# Fitting a minibinder to a plant glutaredoxin

A tyrosine in a loop was the landmark of this site on chloroplastic Glutaredoxin-C4, a protein from land plants. Much of the interface of our 71-residue minibinder gathered around that ring. All the structures and binding effects here were computed, and none was measured.

The target: MGMAQSSSSSSRPSDSEQLEEPSKPVMALDKAKEIVASSPVVVFSKTYCPFCARVKRLLAELAASYKAVELDVESDGSELQSALADWTGQRTVPCVFIKGKHIGGCDDTMAMHKGGNLVPLLTEAGAIATPSL

The starting binder: QNKPIEEEIYVPEEEFDEERDRFIKLAKENGYKYEVFSDKMDGLPQFFLVLFDKKSGKPVYFLFLYAYKNQ

Computed backbone of the complex, before any changes:
């Protein structure tokens, strides 16, 4: 009865059939990247988060264009938030991107503004309306 | 009409971490689904906690915890 067990430890390294349907985490990451590319400024947010509201208020005061994605309203919001955490290392909202660059949360955004770096970045991204002079 | 209950609490800066952890522990021990948020304002910590109704998933309680400097 001492049958040697053959372990298929090769775990299908050439299994590429996933090309037909990516897993939910891959789909959420692709969607997050598409959203980030869709606007000069993207704020991943939740409608009840006061720190998200603080970032939005700053951007509005600077007359910056931005896109807010309300993860508590999106049907795939939790998957998107997990994908953002895997991608950026940030698990929290607000999660701010400018010109595709991960800026961070509310504290990071406020610090960038206090340091004099936020307005130049928003201007470079085209998020602040520039006069045609 | 069923707005979440809101509570604002201010504590000395040196008591902030313990009070924050107490609210998180209470949420866990009572089996609430919850979410937490942290930030700083002028170097002082701020904390926001939301509790959700287990069945509806809607927010039912907001806690705002702020630190202040002692005189």

That tyrosine was the target's Tyr48. Its Lys46, Cys49 and Val93 also lay in loops, while its Pro50, Phe51, Arg54, Cys106 and Asp107 sat in helices. The binder faced them mainly with three strands. Each step made one mutation in the best design so far.

## Step 1: Glu35 to Gly

Glu35, on the binder's second strand, formed a salt bridge with target Lys46 and a hydrogen bond with target Tyr48. Due to the mutation to Gly, the predicted interaction was severely undermined. No reliable pose emerged. Glycine can make neither side-chain bond, and it may also have loosened the strand.

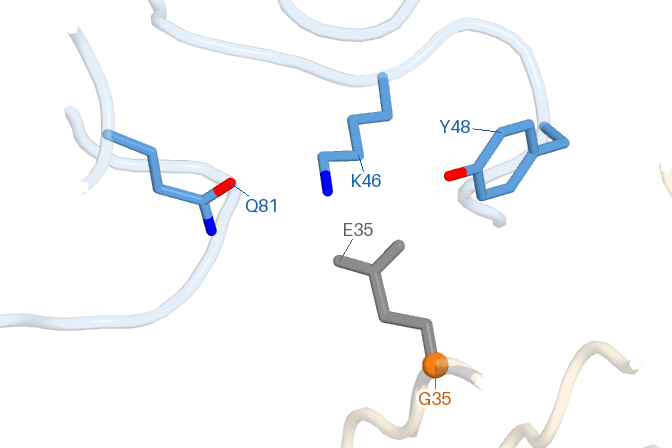
Glu35 to Gly, overlaid on the earlier design's pose, with the old side chain gray, the new residue orange, and target Lys46, Tyr48 and Gln81 blue. In every panel, a dashed line is a polar contact in that particular model; a bond that most other predictions lack is treated as absent in the text.

## Step 2: Met41 to Val

Farther along that strand, Met41 rested against target Arg54. Under the mutation to Val, the computed affinity hardly moved, and Met stayed. Valine only grazed the arginine, which suggested that this packing contributed little.

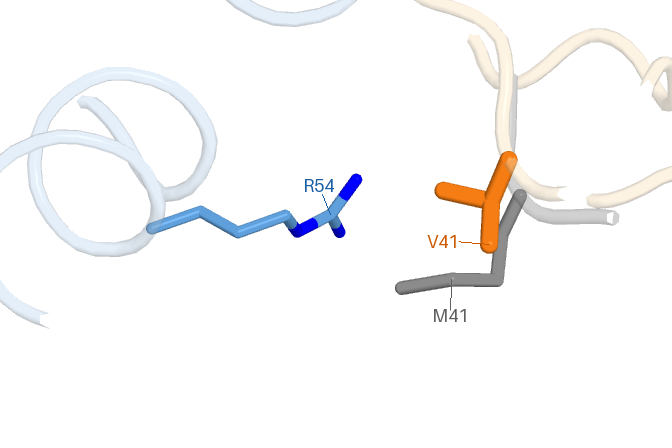
Met41 to Val, beside target Arg54.

## Step 3: Val50 to Met

On the binder's third strand, Val50 lay against target Tyr48. For Val50 to Met, the computed call was far worse. The binder could not be placed with confidence. Perhaps the longer side chain crowded the space around the tyrosine.

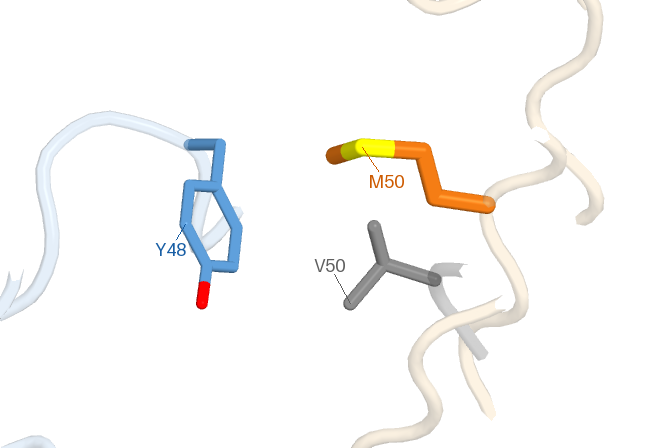
Val50 to Met, beside target Tyr48.

## Step 4: Glu35 to Ile

Here isoleucine replaced the binder's Glu35, the partner of target Lys46 and Tyr48. Predicted binding strength seemed far lower than for the best design so far, and the pose was uncertain. Isoleucine suits strands well, so the lost polar bonds offered a better common explanation for Gly and Ile than flexibility did.

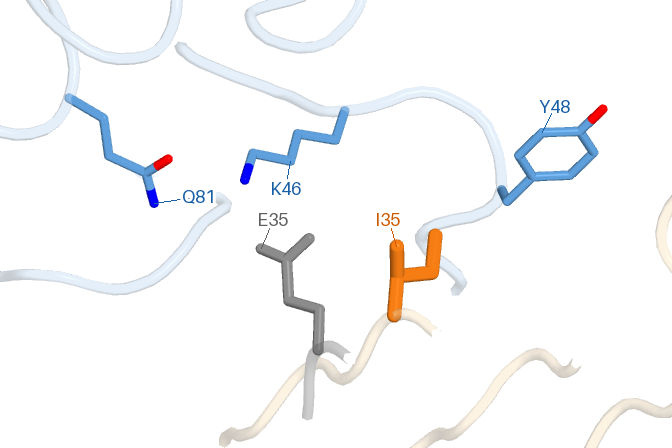
Glu35 to Ile, with target Lys46, Tyr48 and Gln81.

## Step 5: Asp39 to Glu

Asp39, on the binder's second strand, touched target Phe51 and Cys106 and formed a salt bridge with target Arg54. It also hydrogen-bonded to the backbone of target Asp107, close to that residue's negative charge. Modelled engagement by the Glu variant persisted about unchanged, so Asp stayed. Glutamate kept the packing and the backbone bond but shed both the salt bridge and the like-charge contact, changes that may have cancelled.

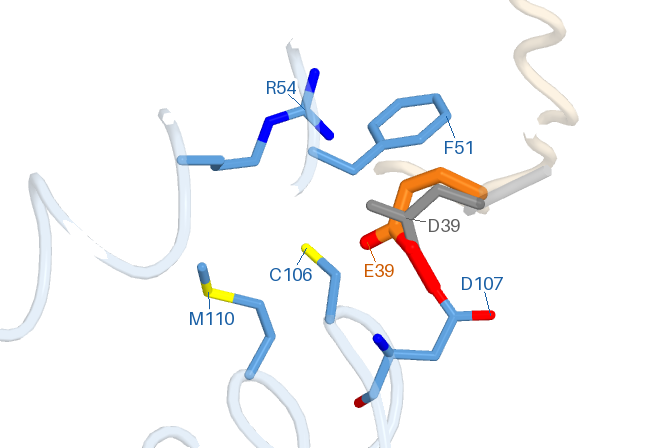
Asp39 to Glu, with target Phe51, Arg54, Cys106, Asp107 and Met110.

## Step 6: Asp39 to Arg

This mutation reversed the charge of the binder's Asp39, between target Arg54 and Asp107. Due to the arginine, the predicted interaction was greatly weakened, leaving no dependable pose. A long, positive side chain probably repelled Arg54 and could not accept a hydrogen bond from the target's backbone.

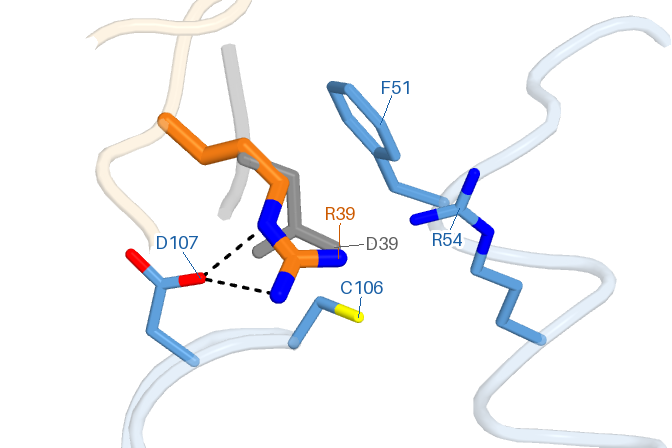
Asp39 to Arg, with target Phe51, Arg54, Cys106 and Asp107.

## Step 7: Val50 to Ile

The binder's Val50, against target Tyr48, grew by a single carbon. Under Val50 to Ile, the computed affinity moved downward, though less steeply than with Met. The model offered no trustworthy pose, but both results fitted the idea of a space with little room to spare.

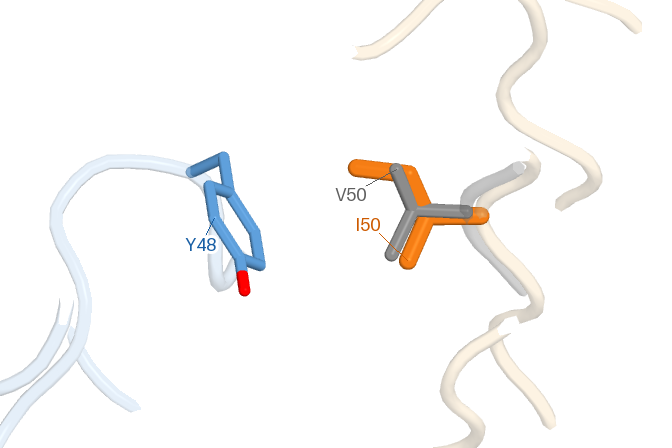
Val50 to Ile, beside target Tyr48.

## Step 8: Phe52 to Val

Phe52, on the binder's third strand, also leaned on target Tyr48. For Phe52 to Val, the predicted verdict was far worse, with no convincing bound arrangement. Valine is hydrophobic too, but it probably lacked the reach and the broad face to cover the tyrosine.

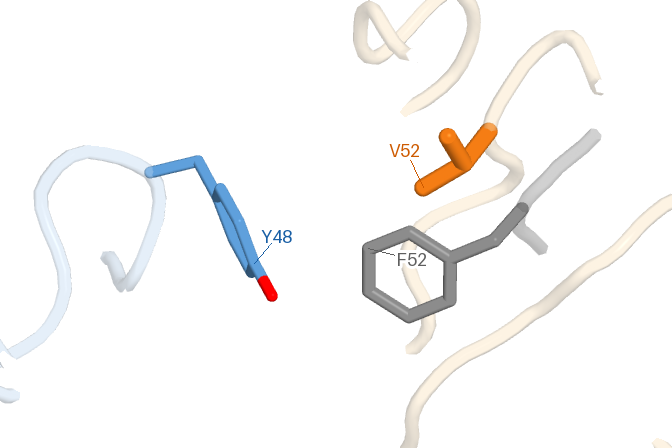
Phe52 to Val, beside target Tyr48.

## Step 9: Gln46 to Glu

Gln46, on the binder's third strand, touched target Phe51 and hydrogen-bonded to target Arg54. Predicted binding for the Glu variant seemed far stronger than for the best design so far, and the mutation was carried forward.

Glutamate kept the Phe51 contact and made a salt bridge with Arg54. Adding a complementary charge with almost no change of shape was the likely benefit. Elsewhere, binder Phe37 reached target Pro50 and binder Met41 reached target Cys106 and Asp107, while binder Phe48 and Val50 eased away from target Tyr48.

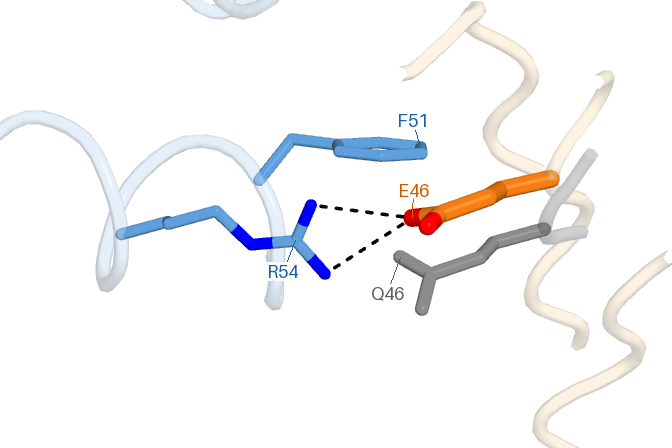
Gln46 to Glu, with target Phe51 and Arg54.

## Step 10: Glu46 to Trp

Tryptophan then replaced the binder's new Glu46, which lay against target Phe51 and paired with target Arg54. Modelled engagement waned sharply, and no pose could be trusted. The charge needed for the salt bridge was gone, and the bulky ring may not have fitted.

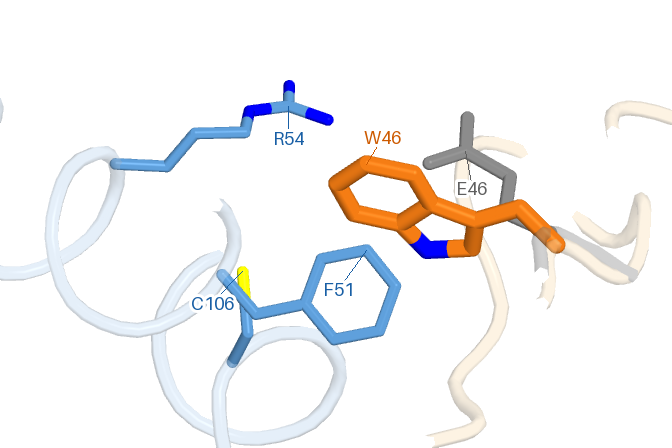
Glu46 to Trp, with target Phe51, Arg54 and Cys106.

## Step 11: Glu35 to Gln

The binder's Glu35 was packed against and bonded to target Lys46 and Tyr48. Due to the mutation to Gln, the predicted interaction was undermined. Glutamine left both partners and merely brushed target Asp72, and some packing shifted elsewhere. Since it has nearly glutamate's shape, charge was probably what Gly, Ile and Gln all lacked.

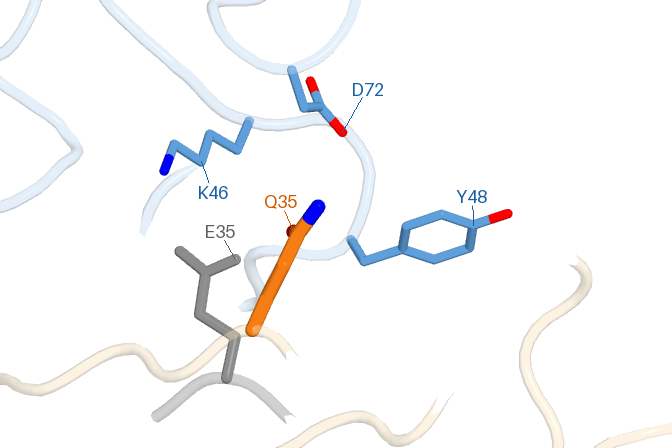
Glu35 to Gln, with target Lys46, Tyr48 and Asp72.

## Step 12: Phe62 to Tyr

On the binder's fourth strand, Phe62 sat against target Tyr48 and Pro50. Under Phe62 to Tyr, the computed affinity moved upward, and Tyr was kept. The ring stayed on Pro50, and a hydrogen bond formed to the backbone of Tyr48. That bond, made possible by the added hydroxyl, plausibly outweighed binder Met41's loss of contact with target Cys106 and Asp107.

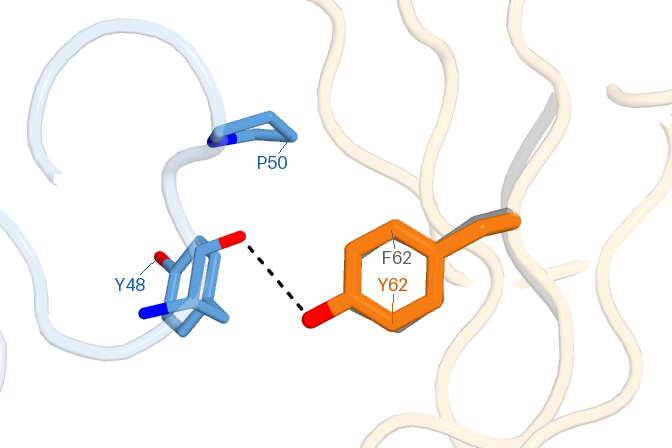
Phe62 to Tyr, with target Tyr48 and Pro50.

## Step 13: Tyr62 to His

The binder's Tyr62 now touched target Pro50 and held the backbone of target Tyr48. For Tyr62 to His, the computed call was far worse. Histidine found no lasting contact with the target, and binder Asp39 lost a hydrogen bond to the backbone of target Cys106. The smaller ring probably could supply neither phenylalanine's packing nor tyrosine's reach.

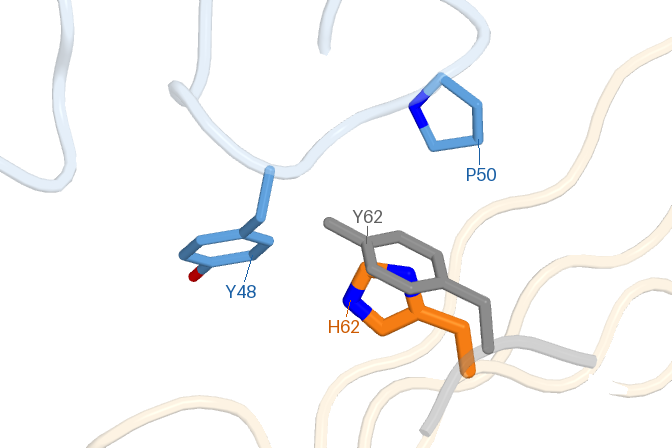
Tyr62 to His, with target Tyr48 and Pro50.

## Step 14: Asp39 to Glu

By now the binder's Asp39 had no salt bridge with target Arg54. It touched target Phe51 and Asp107 and bonded to the target backbone at Cys106 and Asp107, still near the latter's charge. Predicted binding for the Glu variant seemed stronger than for the best design so far, and Glu was adopted.

Glutamate kept both backbone bonds, lay against Phe51 and Cys106, and escaped the like-charge contact. Binder Met41 also settled onto target Phe51, Cys106 and Asp107. The mutation that had been neutral in step 5 may have helped here because there was no longer a salt bridge to give up.

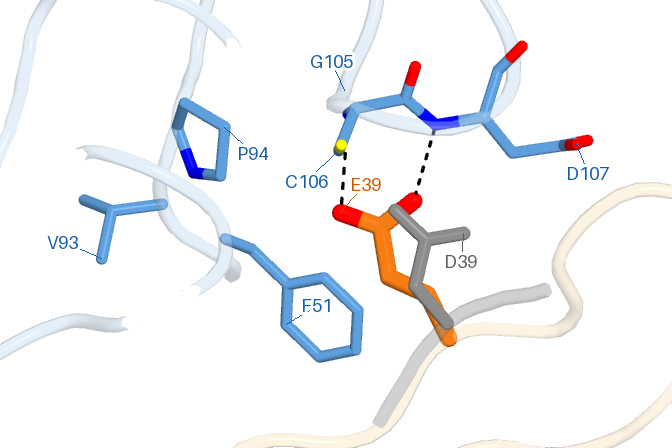
Asp39 to Glu, with target Phe51, Val93, Pro94, Gly105, Cys106 and Asp107.

## Step 15: Phe37 to Asp

Phe37, on the binder's second strand, nestled among target Tyr48, Cys49, Pro50, Phe51 and Val93. Modelled engagement by the Asp variant waned drastically, and the binder's placement became uncertain. A short, charged side chain would likely leave this largely nonpolar patch unfilled and be costly to bury.

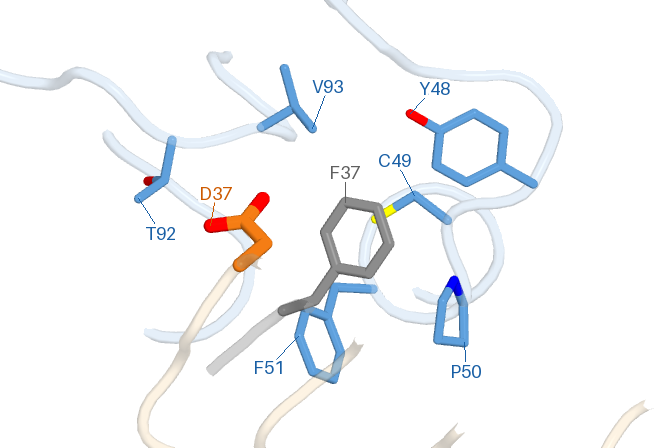
Phe37 to Asp, with target Tyr48, Cys49, Pro50, Phe51, Thr92 and Val93.

## Step 16: Phe37 to Tyr

This mutation added only a hydroxyl to binder Phe37, in the patch formed by target Tyr48 through Phe51 and Val93. Due to that addition, the predicted interaction was badly undermined. The ring kept most of its neighbours but traded target Pro50 for Lys46. Binder Glu35 lost its packing against target Lys46 and Tyr48, and binder Glu39 came near the charge of target Asp107. The group that had helped at binder position 62 apparently had no room here and disturbed the surrounding fit.

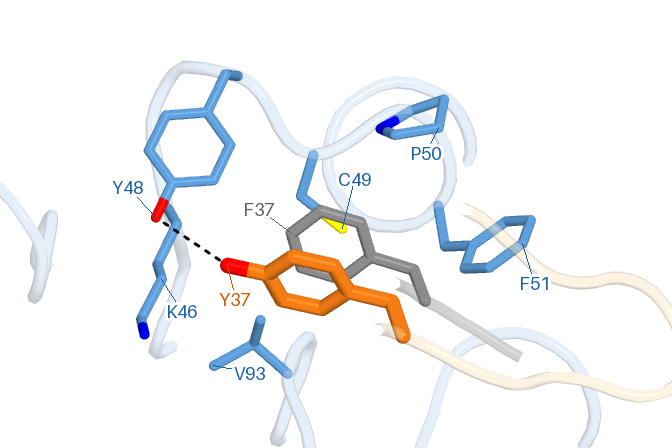
Phe37 to Tyr, with target Lys46, Tyr48, Cys49, Pro50, Phe51 and Val93.

## Step 17: Val50 to Met

At this point the binder's Val50 only skimmed target Tyr48. Under the mutation to Met, the computed affinity moved far downward, again without a reliable pose. So faint a contact did not explain the drop. Extra bulk may have disturbed neighbouring side chains.

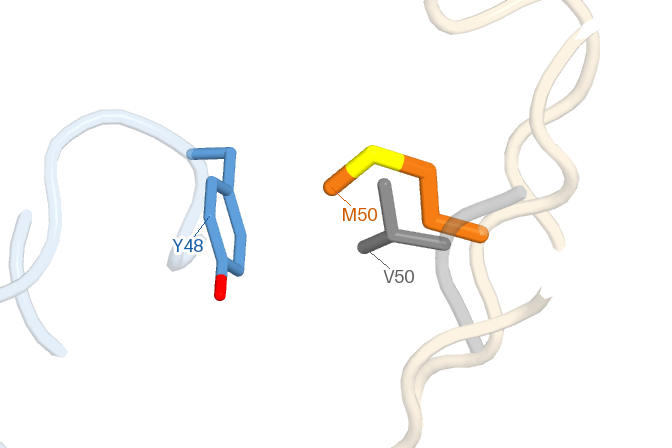
Val50 to Met, next to target Tyr48.

## The design with Asp39 to Glu, Gln46 to Glu and Phe62 to Tyr

The best design overall came from step 14 and carried these three mutations. It was predicted to bind far better than the start, and its interface was modelled with confidence.

Its sequence: QNKPIEEEIYVPEEEFDEERDRFIKLAKENGYKYEVFSEKMDGLPEFFLVLFDKKSGKPVYYLFLYAYKNQ

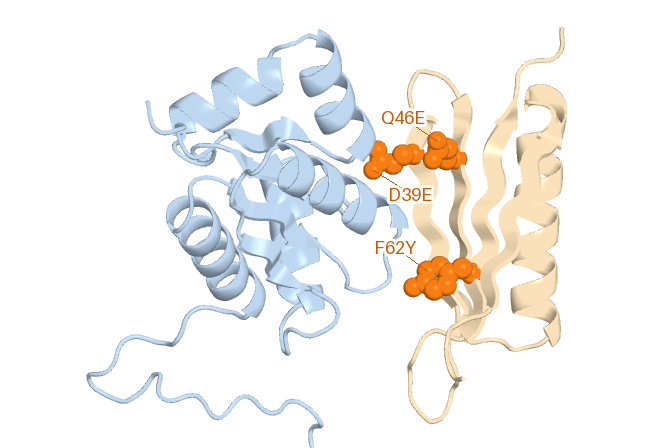
The whole final complex, with the target pale blue, the binder pale orange, and the mutated side chains Glu39, Glu46 and Tyr62 as orange spheres.

So what did this target want? The predictions favored an aromatic centre flanked by acids. In the centre, binder Phe37 filled the patch from target Tyr48 to Phe51 and Val93, binder Phe52 covered Tyr48, and binder Tyr62 bonded to that tyrosine's backbone. On the flanks, binder Glu35 paired with target Lys46, and binder Glu46 with target Arg54. With the other two mutations in place, Glu was preferred at binder position 39, against the target backbone at Cys106 and Asp107. Binder Phe48, Pro59 and Phe64 added packing, and binder Asp42 paired with target Lys114, but those positions were never varied.

As for what to avoid in the binder, the predictions disfavored losing the negative charge at 35 or 46, placing arginine at 39, shrinking the aromatic side chains at 52 or 62, enlarging Val50, and bringing a charge or even a hydroxyl to position 37.